The target is an antitoxin Xre/MbcA/ParS toxin-binding domain-containing protein from Shewanella, and the binder is a nanobody; each chain is numbered sequentially from its first residue.

Target sequence: MTKFYGDTIRLSFHKSHLFLVVITILRTFLKWRQLIMVTEAPSASELFRRACDIYDGDLVLAEQLFNSNIPALGNRKPNELLSSPDGRRLLDDLLLKIEYGEFS

Starting nanobody: DVQLQESGGGSVQAGGSLTLSCTASGLVKRIIAMGWYRQAPGKERELIATILYPGSILYKDSVQGRFIITRDNTGDNTKSTVTLQMNRLKPEDTAVYYCNTEAVTSPEPTWGQGTRVTVSS

Predicted starting complex, target first:
Amino acid sequence: MTKFYGDTIRLSFHKSHLFLVVITILRTFLKWRQLIMVTEAPSASELFRRACDIYDGDLVLAEQLFNSNIPALGNRKPNELLSSPDGRRLLDDLLLKIEYGEFS
Amino acid sequence: DVQLQESGGGSVQAGGSLTLSCTASGLVKRIIAMGWYRQAPGKERELIATILYPGSILYKDSVQGRFIITRDNTGDNTKSTVTLQMNRLKPEDTAVYYCNTEAVTSPEPTWGQGTRVTVSS
Repeated sequence: MTKFYGDTIRLSFHKSHLFLVVITILRTFLKWRQLIMVTEAPSASELFRRACDIYDGDLVLAEQLFNSNIPALGNRKPNELLSSPDGRRLLDDLLLKIEYGEFS
Repeated sequence: DVQLQESGGGSVQAGGSLTLSCTASGLVKRIIAMGWYRQAPGKERELIATILYPGSILYKDSVQGRFIITRDNTGDNTKSTVTLQMNRLKPEDTAVYYCNTEAVTSPEPTWGQGTRVTVSS
């Protein structure tokens, strides 16, 4: 009845250590991925500022863009996308394409 | 640059109302956003409400329908005033409220000194 000799000191440490390392790496990767998703949604004012910069500081032209139905946005207005992080990410992508396409 | 003058705030019982005011003066023509952030002890500063040029208004979900932000541009190119009407206040709304402005010509926002709001049960 001395099970502390067999069970208590039995070592599966190789399997346990690898499992812990994999779990730790996976948790770190998932936290990093989640943090990137949260920190990549610009604020509404940052997005409007970028539109202004695209138009050389012209607030009226930026306003006109934000109030236009845009096919690439499913015919929605940028102003309609400002209240959600996903909407702001989508608008961020659009503004990058407008800016990026001017150089190709 | 822009200078901010905050007013309002104080203590109120739950269910009550308060009005905060913020007046921007100086170089106000290029303001693209004016609004309010709040910070409770031990928490990060969070956006509550903002008015964007050309007038789009955004609210934090938890204050939508209770808080009303308005902008008064009467007559004077040298001043811009925003008002935050806070209704049906809850103890969770207790914080220091900061006026915030952003201008197209400056990457850094301008912050007010902070106005304490205390809501007791």

Nothing here was measured in the laboratory: the structures and the binding effects are all computational predictions.

## Candidate 1: I32N

The first candidate carried the mutation I32N in CDR1 of the nanobody, and its predicted affinity was lower than that of the starting design. Isoleucine is a greasy, branched side chain, while asparagine is smaller and polar. If I32 was buried against the target, that swap would have cost hydrophobic contact. This is only an inference, because neither version was placed on the target with enough certainty to read its contacts. The starting design remained the incumbent.

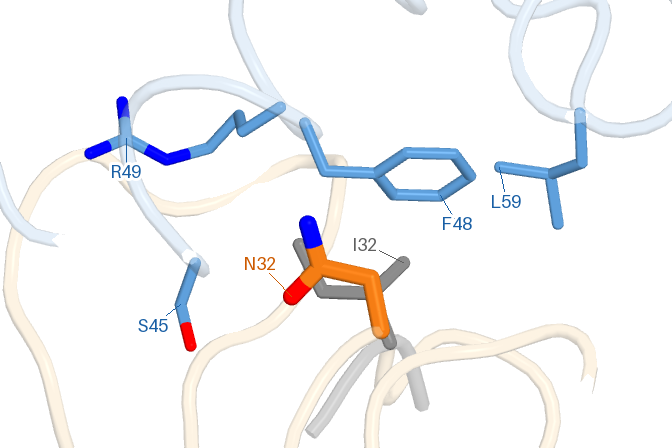
Close-up of I32N, with the old side chain in gray, the new one in orange and target residues S45, F48, R49 and L59 in blue. Throughout, dashed lines are the polar contacts of just the one model drawn; the text follows the consensus of the predictions, so the two can differ.

## Candidate 2: L52V

L52V, in CDR2, was expected to hurt: predicted binding was reduced relative to the incumbent. Valine is hydrophobic like leucine, so a loss of greasy character is unlikely to be the reason. The difference in size or shape is a better guess. No dependable contacts were available for either residue, so the guess could not be checked against the interface. L52 was kept.

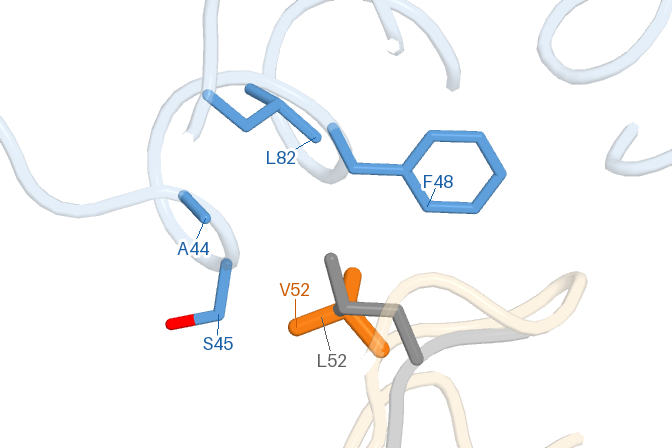
Close-up of L52V, with target residues A44, S45, F48 and L82 drawn.

## Candidate 3: E102R

The mutation E102R, in CDR3, left predicted affinity about the same, even though it replaced a negative side chain with a positive one. A charge reversal usually matters when the residue has a settled charged partner. Here the model gave no reliable placement before or after the change, so no partner could be named and the flat result could not be explained from contacts. The incumbent kept E102.

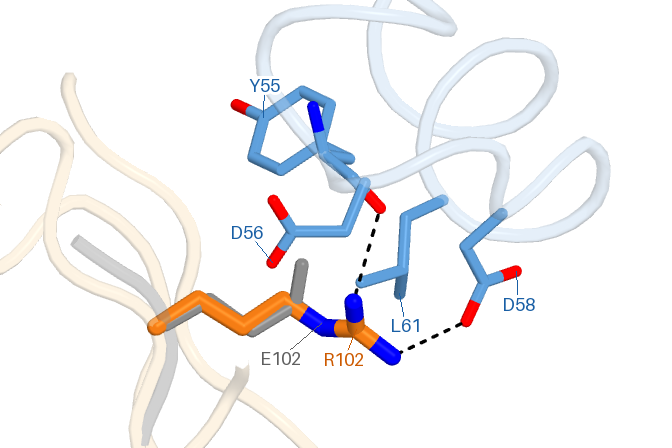
Close-up of E102R, with the old binder laid onto the new pose and target residues Y55, D56, D58 and L61 drawn.

## Candidate 4: P107F

With P107F, further along CDR3, the modelled interaction got weaker. Phenylalanine is much larger than proline and brings a flat aromatic ring. Such a ring helps only where there is a surface to receive it, and one plausible reading is that the added bulk was not accommodated here. The predicted structures were too uncertain to show what either residue touched. P107 stayed in the incumbent.

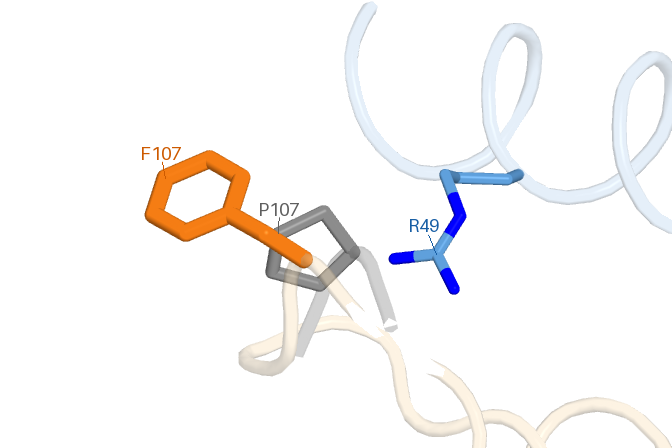
Close-up of P107F, with target residue R49 drawn.

## Candidate 5: L52I

This candidate returned to CDR2 with L52I, and predicted affinity was again lower than the incumbent's. Isoleucine has the same number of carbons as leucine and is just as hydrophobic; only the branching differs. Loss of size therefore cannot be the whole story at this position, and side-chain shape may matter too. As with valine, the contacts could not be read with confidence, so leucine's advantage had to be taken from the ranking alone. The incumbent was unchanged.

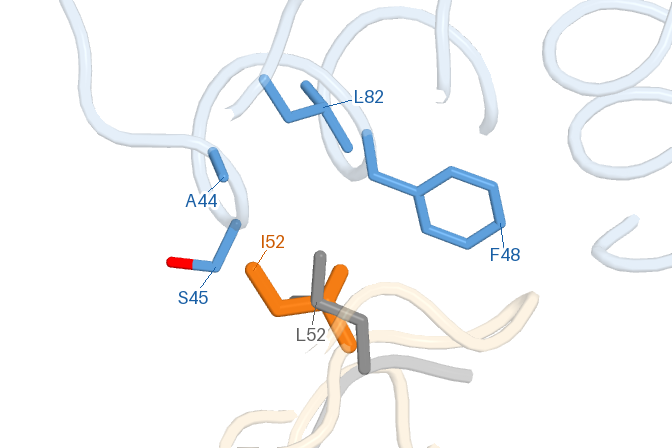
Close-up of L52I, with target residues A44, S45, F48 and L82 drawn.

## Candidate 6: P107N

P107N gave predicted binding that was essentially unchanged. Asparagine is polar and far smaller than the phenylalanine tried earlier at this CDR3 position. The comparison fits the idea that bulk, more than the loss of proline itself, was the difficulty there. Neither proline nor asparagine had a trustworthy set of target contacts, so this remained an inference. With no gain to carry forward, the incumbent kept P107.

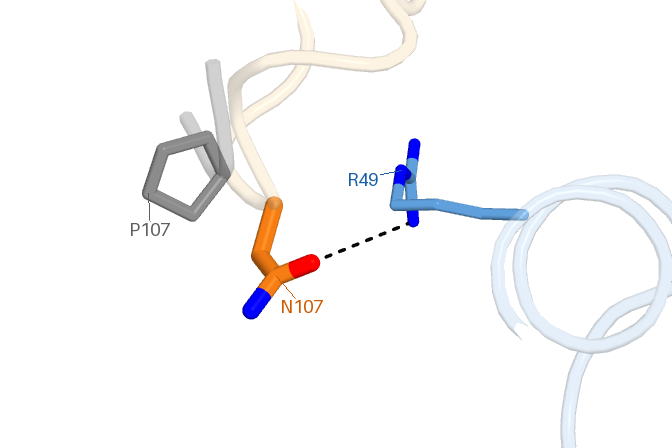
Close-up of P107N, with target residue R49 drawn.

## Candidate 7: S106T

The mutation S106T, next door in CDR3, made no appreciable difference to predicted affinity. Threonine keeps serine's hydroxyl and adds one methyl group, so it is a conservative change. In the modelled candidate, the backbone of T106 hydrogen-bonded to the target's R49. A bond made by the backbone does not depend directly on which side chain is present, which may be why the swap mattered so little. The incumbent's own contacts at S106 were unclear, so the bond could not be called a gain. S106 was retained.

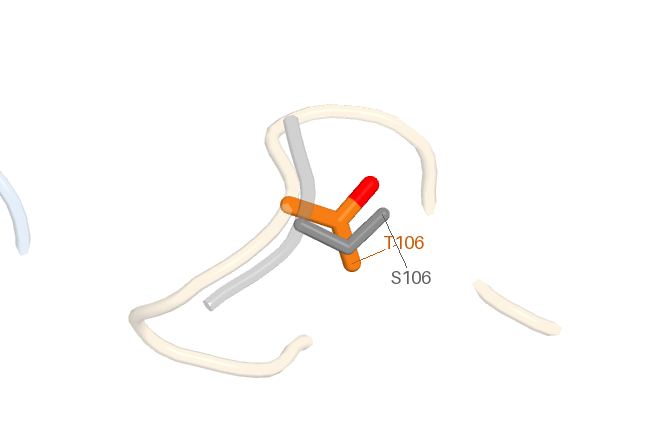
Close-up of S106T, with no target residue close enough to be drawn.

## Candidate 8: S106N

For S106N, the modelled interaction was neither clearly stronger nor clearly weaker. Asparagine is larger than serine and has an amide in place of the hydroxyl, yet the prediction was as indifferent to it as to threonine. The position seemed tolerant of small polar side chains. No reliable contacts could be assigned on either side of the change, so the tolerance was observed rather than explained. The incumbent went forward as it was.

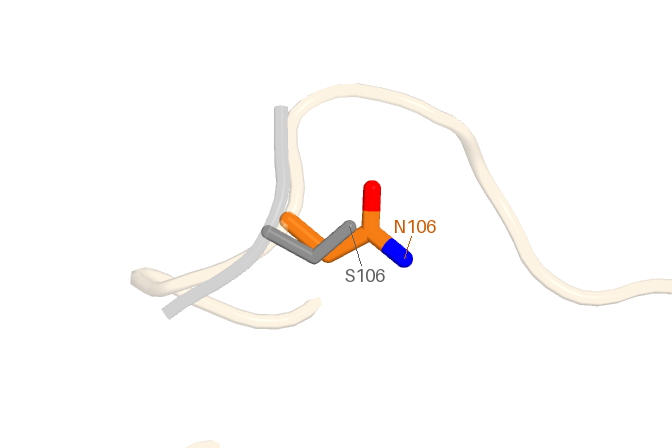
Close-up of S106N, with no target residue close enough to be drawn.

## Candidate 9: L52A

L52A cut the CDR2 leucine back to a single methyl group, and predicted binding was reduced. Alanine offers much less hydrophobic surface than leucine, which is a likely cost if this side chain is buried. Valine, isoleucine and alanine had now all ranked below leucine, suggesting that both its size and its shape were useful. The placement was still too uncertain to show which target residues were involved. L52 remained in the incumbent.

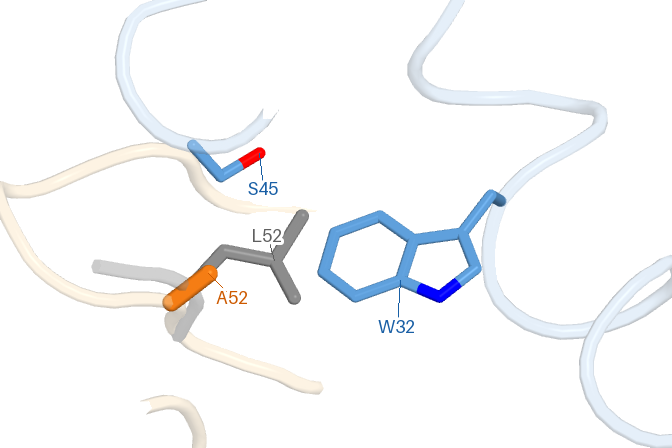
Close-up of L52A, with the old binder laid onto the new pose and target residues W32 and S45 drawn.

## Candidate 10: R30P

In CDR1, R30P left predicted affinity at about the incumbent's level. The mutation removed a long, positively charged side chain and put in a compact, uncharged ring. In the model, P30 rested against L59 of the target, a reasonable pairing of two nonpolar residues. That contact did not translate into a predicted advantage, and what R30 had been doing could not be established. The incumbent kept its arginine.

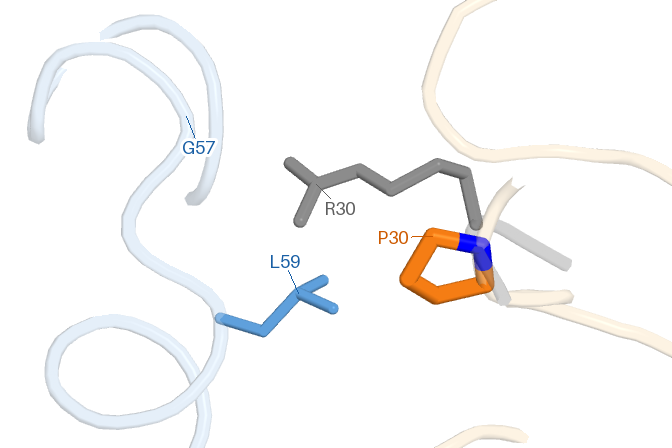
Close-up of R30P, with target residues G57 and L59 drawn.

## Candidate 11: I57K

I57K, in CDR2, was expected to help a great deal: predicted affinity was far higher than the incumbent's. The mutation exchanged a greasy side chain for a long, positively charged one. Yet K57 held no lasting contact with the target in the model, so the gain could not be credited to a new bond. A lysine is more at ease than an isoleucine when exposed to water, which may be part of the answer, but the contacts themselves do not explain the result. I57K was carried forward, and the starting design with K57 became the new incumbent.

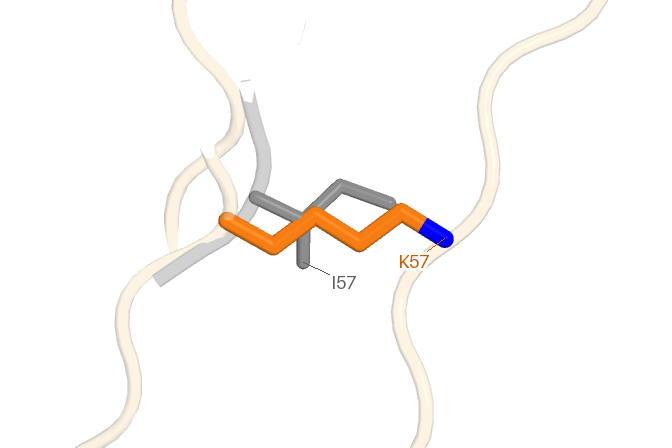
Close-up of I57K, with no target residue close enough to be drawn.

## Candidate 12: K29F

Built on the K57 incumbent, K29F sharply reduced predicted binding. In the incumbent, the CDR1 residue K29 made only a marginal contact with the target's L59. Replacing it with phenylalanine removed a positive charge and added a large aromatic ring, and the model no longer found a dependable placement for the residue. Losing so slight a contact does not account for so large a drop, and the structures offer no clear reason. K29 was restored.

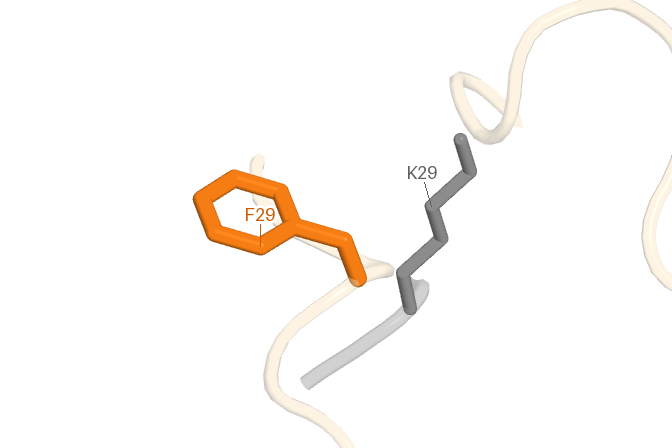
Close-up of K29F, with no target residue close enough to be drawn.

## Candidate 13: E102V

E102V made the modelled interaction far weaker. In the incumbent, E102 in CDR3 hydrogen-bonded to the target's S45 and formed a salt bridge with its R49. Valine is uncharged and nonpolar, so its side chain can do neither, and the candidate had no reliably placed contacts there. Losing the charged partner for R49 is a likely reason for the drop. E102R had looked neutral earlier, but that comparison was made in a background whose contacts could not be read. The incumbent kept its glutamate.

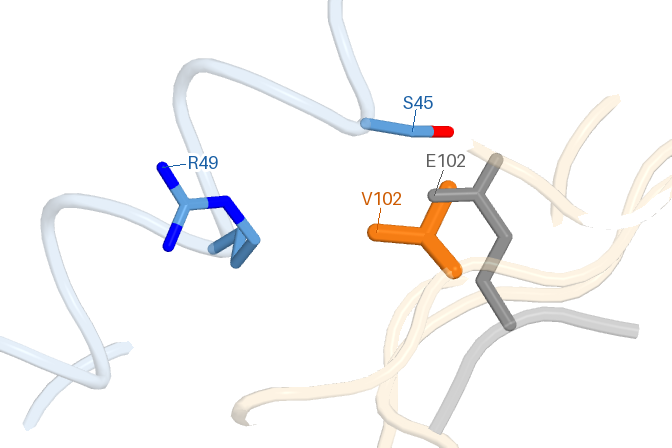
Close-up of E102V, with target residues S45 and R49 drawn.

## Candidate 14: E102K

Reversing the charge with E102K was also expected to hurt badly, with predicted affinity far below the incumbent's. E102 had bonded to S45 and R49 of the target; K102 instead lay against Y55 and D56 and formed a salt bridge with D56. The whole binder had taken up a different pose. A positive lysine would be repelled by R49, which may have favored the move. The new salt bridge evidently did not make up for what was lost. E102 stayed.

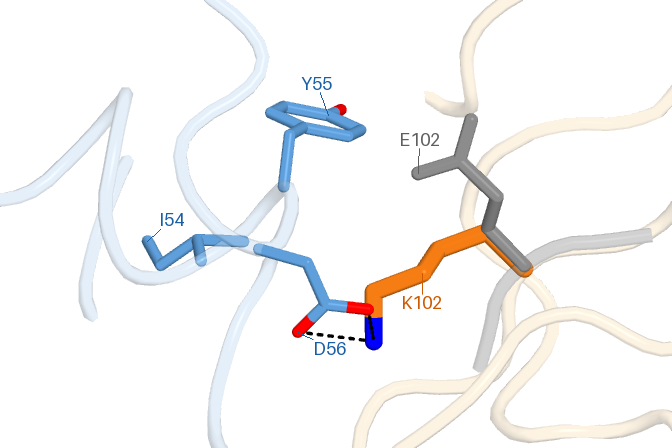
Close-up of E102K, with the old binder laid onto the new pose and target residues I54, Y55 and D56 drawn.

## Candidate 15: P54S

P54S, in CDR2, improved predicted binding over the K57 incumbent. P54 had packed against F48, E63 and F66 of the target. S54 kept the contacts with F48 and F66, gave up the one with E63, and added hydrogen bonds: its backbone bonded to N67 and N79, and its side chain to N79. Serine's small polar side chain can pair with an asparagine in a way that proline's cannot, a likely contributor to the gain.

There were shifts nearby as well. S56 exchanged its hydrogen bond to N79 for simple packing, and the backbone of V104 gained a hydrogen bond to R49. The new incumbent carried I57K+P54S.

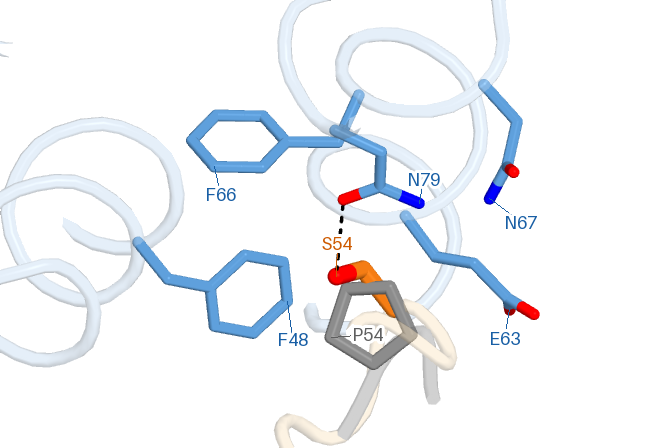
Close-up of P54S, with target residues F48, E63, F66, N67 and N79 drawn.

## Candidate 16: Y53I

Y53I, also in CDR2, lowered predicted affinity. In the incumbent, Y53 packed against the target's F48, L59 and E63; I53 still reached F48 and E63 but lost L59. Isoleucine is hydrophobic but smaller than tyrosine and has no aromatic ring, so it probably covered less of this surface. Other contacts disappeared too: I32 with L59, L52 with S45, and the backbone hydrogen bond from V104 to R49. The drop therefore cannot be pinned on one lost contact. Y53 was kept.

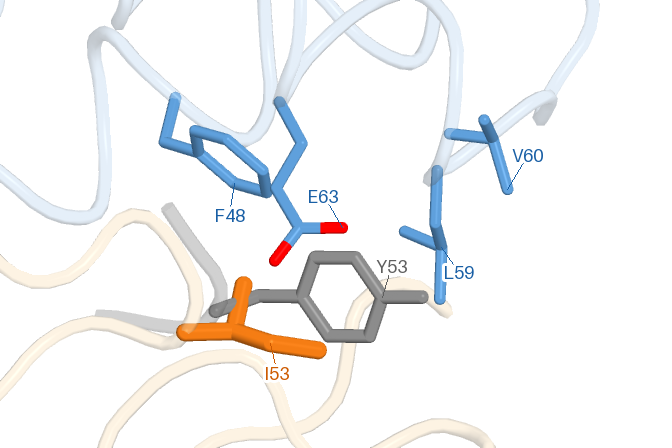
Close-up of Y53I, with target residues F48, L59, V60 and E63 drawn.

## Candidate 17: S56A

The mutation S56A was expected to help, and the modelled interaction got stronger. S56 in CDR2 had packed against the target's N79, and A56 did the same, so the list of contacts hardly distinguishes the two. In this incumbent the serine had no hydrogen bond to the target to lose. Removing a hydroxyl that lacked a target partner may have made the contact less costly, though that is an inference. S56A was carried forward, giving an incumbent with I57K+P54S+S56A.

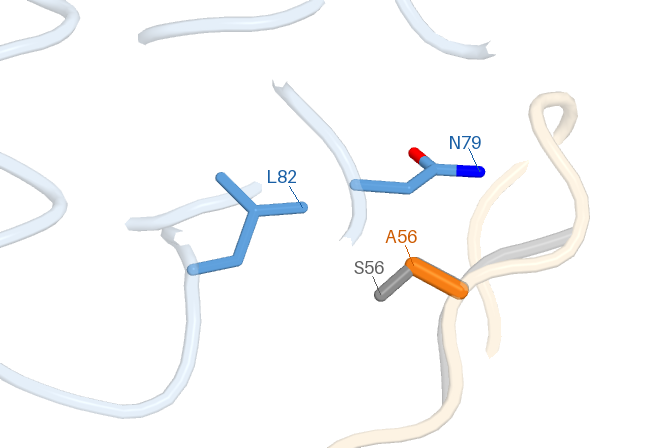
Close-up of S56A, with target residues N79 and L82 drawn.

## Candidate 18: A103L

A103L, in CDR3, brought no meaningful change in predicted affinity. Leucine is considerably larger and greasier than alanine, but the one contact recorded at this position was the same before and after: a backbone hydrogen bond to the target's R49. The extra side chain found no new partner on the target, which fits the flat result. The incumbent kept A103.

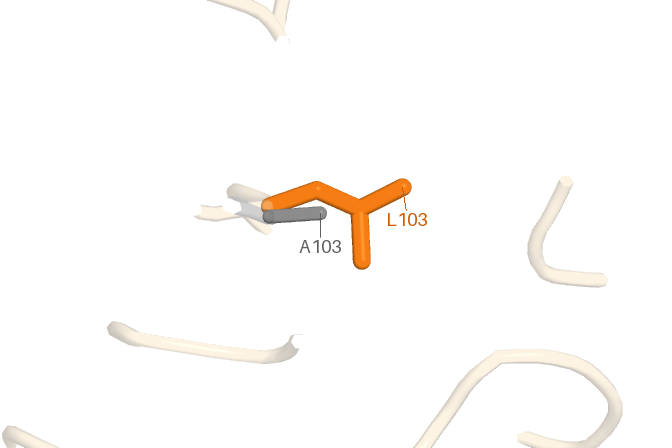
Close-up of A103L, with no target residue close enough to be drawn.

## What this target wants from a binder

The overall best design was the last incumbent, the starting nanobody with I57K+P54S+S56A. Its predicted affinity was far higher than that of the start, and its modelled interface was confidently placed.

Final nanobody: DVQLQESGGGSVQAGGSLTLSCTASGLVKRIIAMGWYRQAPGKERELIATILYSGAKLYKDSVQGRFIITRDNTGDNTKSTVTLQMNRLKPEDTAVYYCNTEAVTSPEPTWGQGTRVTVSS

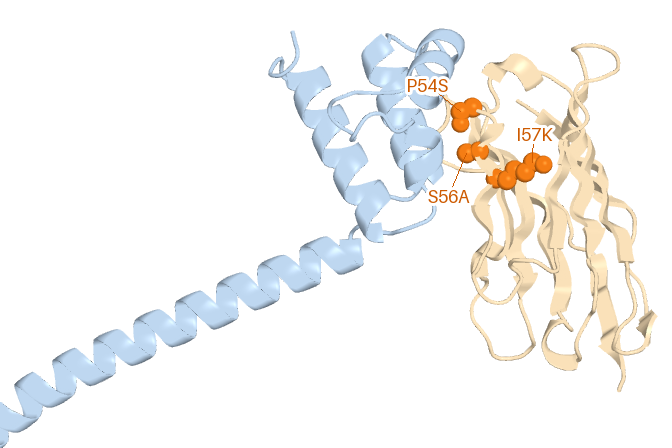
The whole final complex, with the target in pale blue, the binder in pale orange and the side chains that differ from the start shown as orange spheres.

The predictions favor a binder that combines a greasy, well-shaped surface with a few precise polar contacts. In the final model, I32 packs against the target's F48, R49 and L59, while Y53 covers F48, L59 and E63. L52 sits against A44 and S45, and L58 against A44, L82 and S83. At position 32, keep a hydrophobic side chain in preference to asparagine. At 53, a large aromatic looks better than isoleucine. At 52, leucine outranked valine, isoleucine and alanine, so even close relatives are risky. Those three comparisons, and the one at 32, were made before the contacts could be read clearly.

The target's R49 calls for a negative partner. E102 supplies one and also bonds to S45; once the pose was readable, valine and lysine at 102 were both strongly disfavored. The neutral result for arginine in the starting design is a reminder that a mutation's effect can depend on its background. Backbone hydrogen bonds from A103, V104 and S106 also reach R49. Side-chain changes at 103 and 106 were tolerated but brought no predicted gain.

Near the target's N79, small side chains are favored: serine at 54, which can hydrogen-bond, and alanine at 56, which packs without needing a polar partner. Lysine at 57 gave a large predicted benefit without a lasting contact, so it is worth keeping even though its role is unexplained. The predictions advise against phenylalanine at 29 or 107, and against assuming that an added contact, such as P30 against L59, will by itself strengthen binding.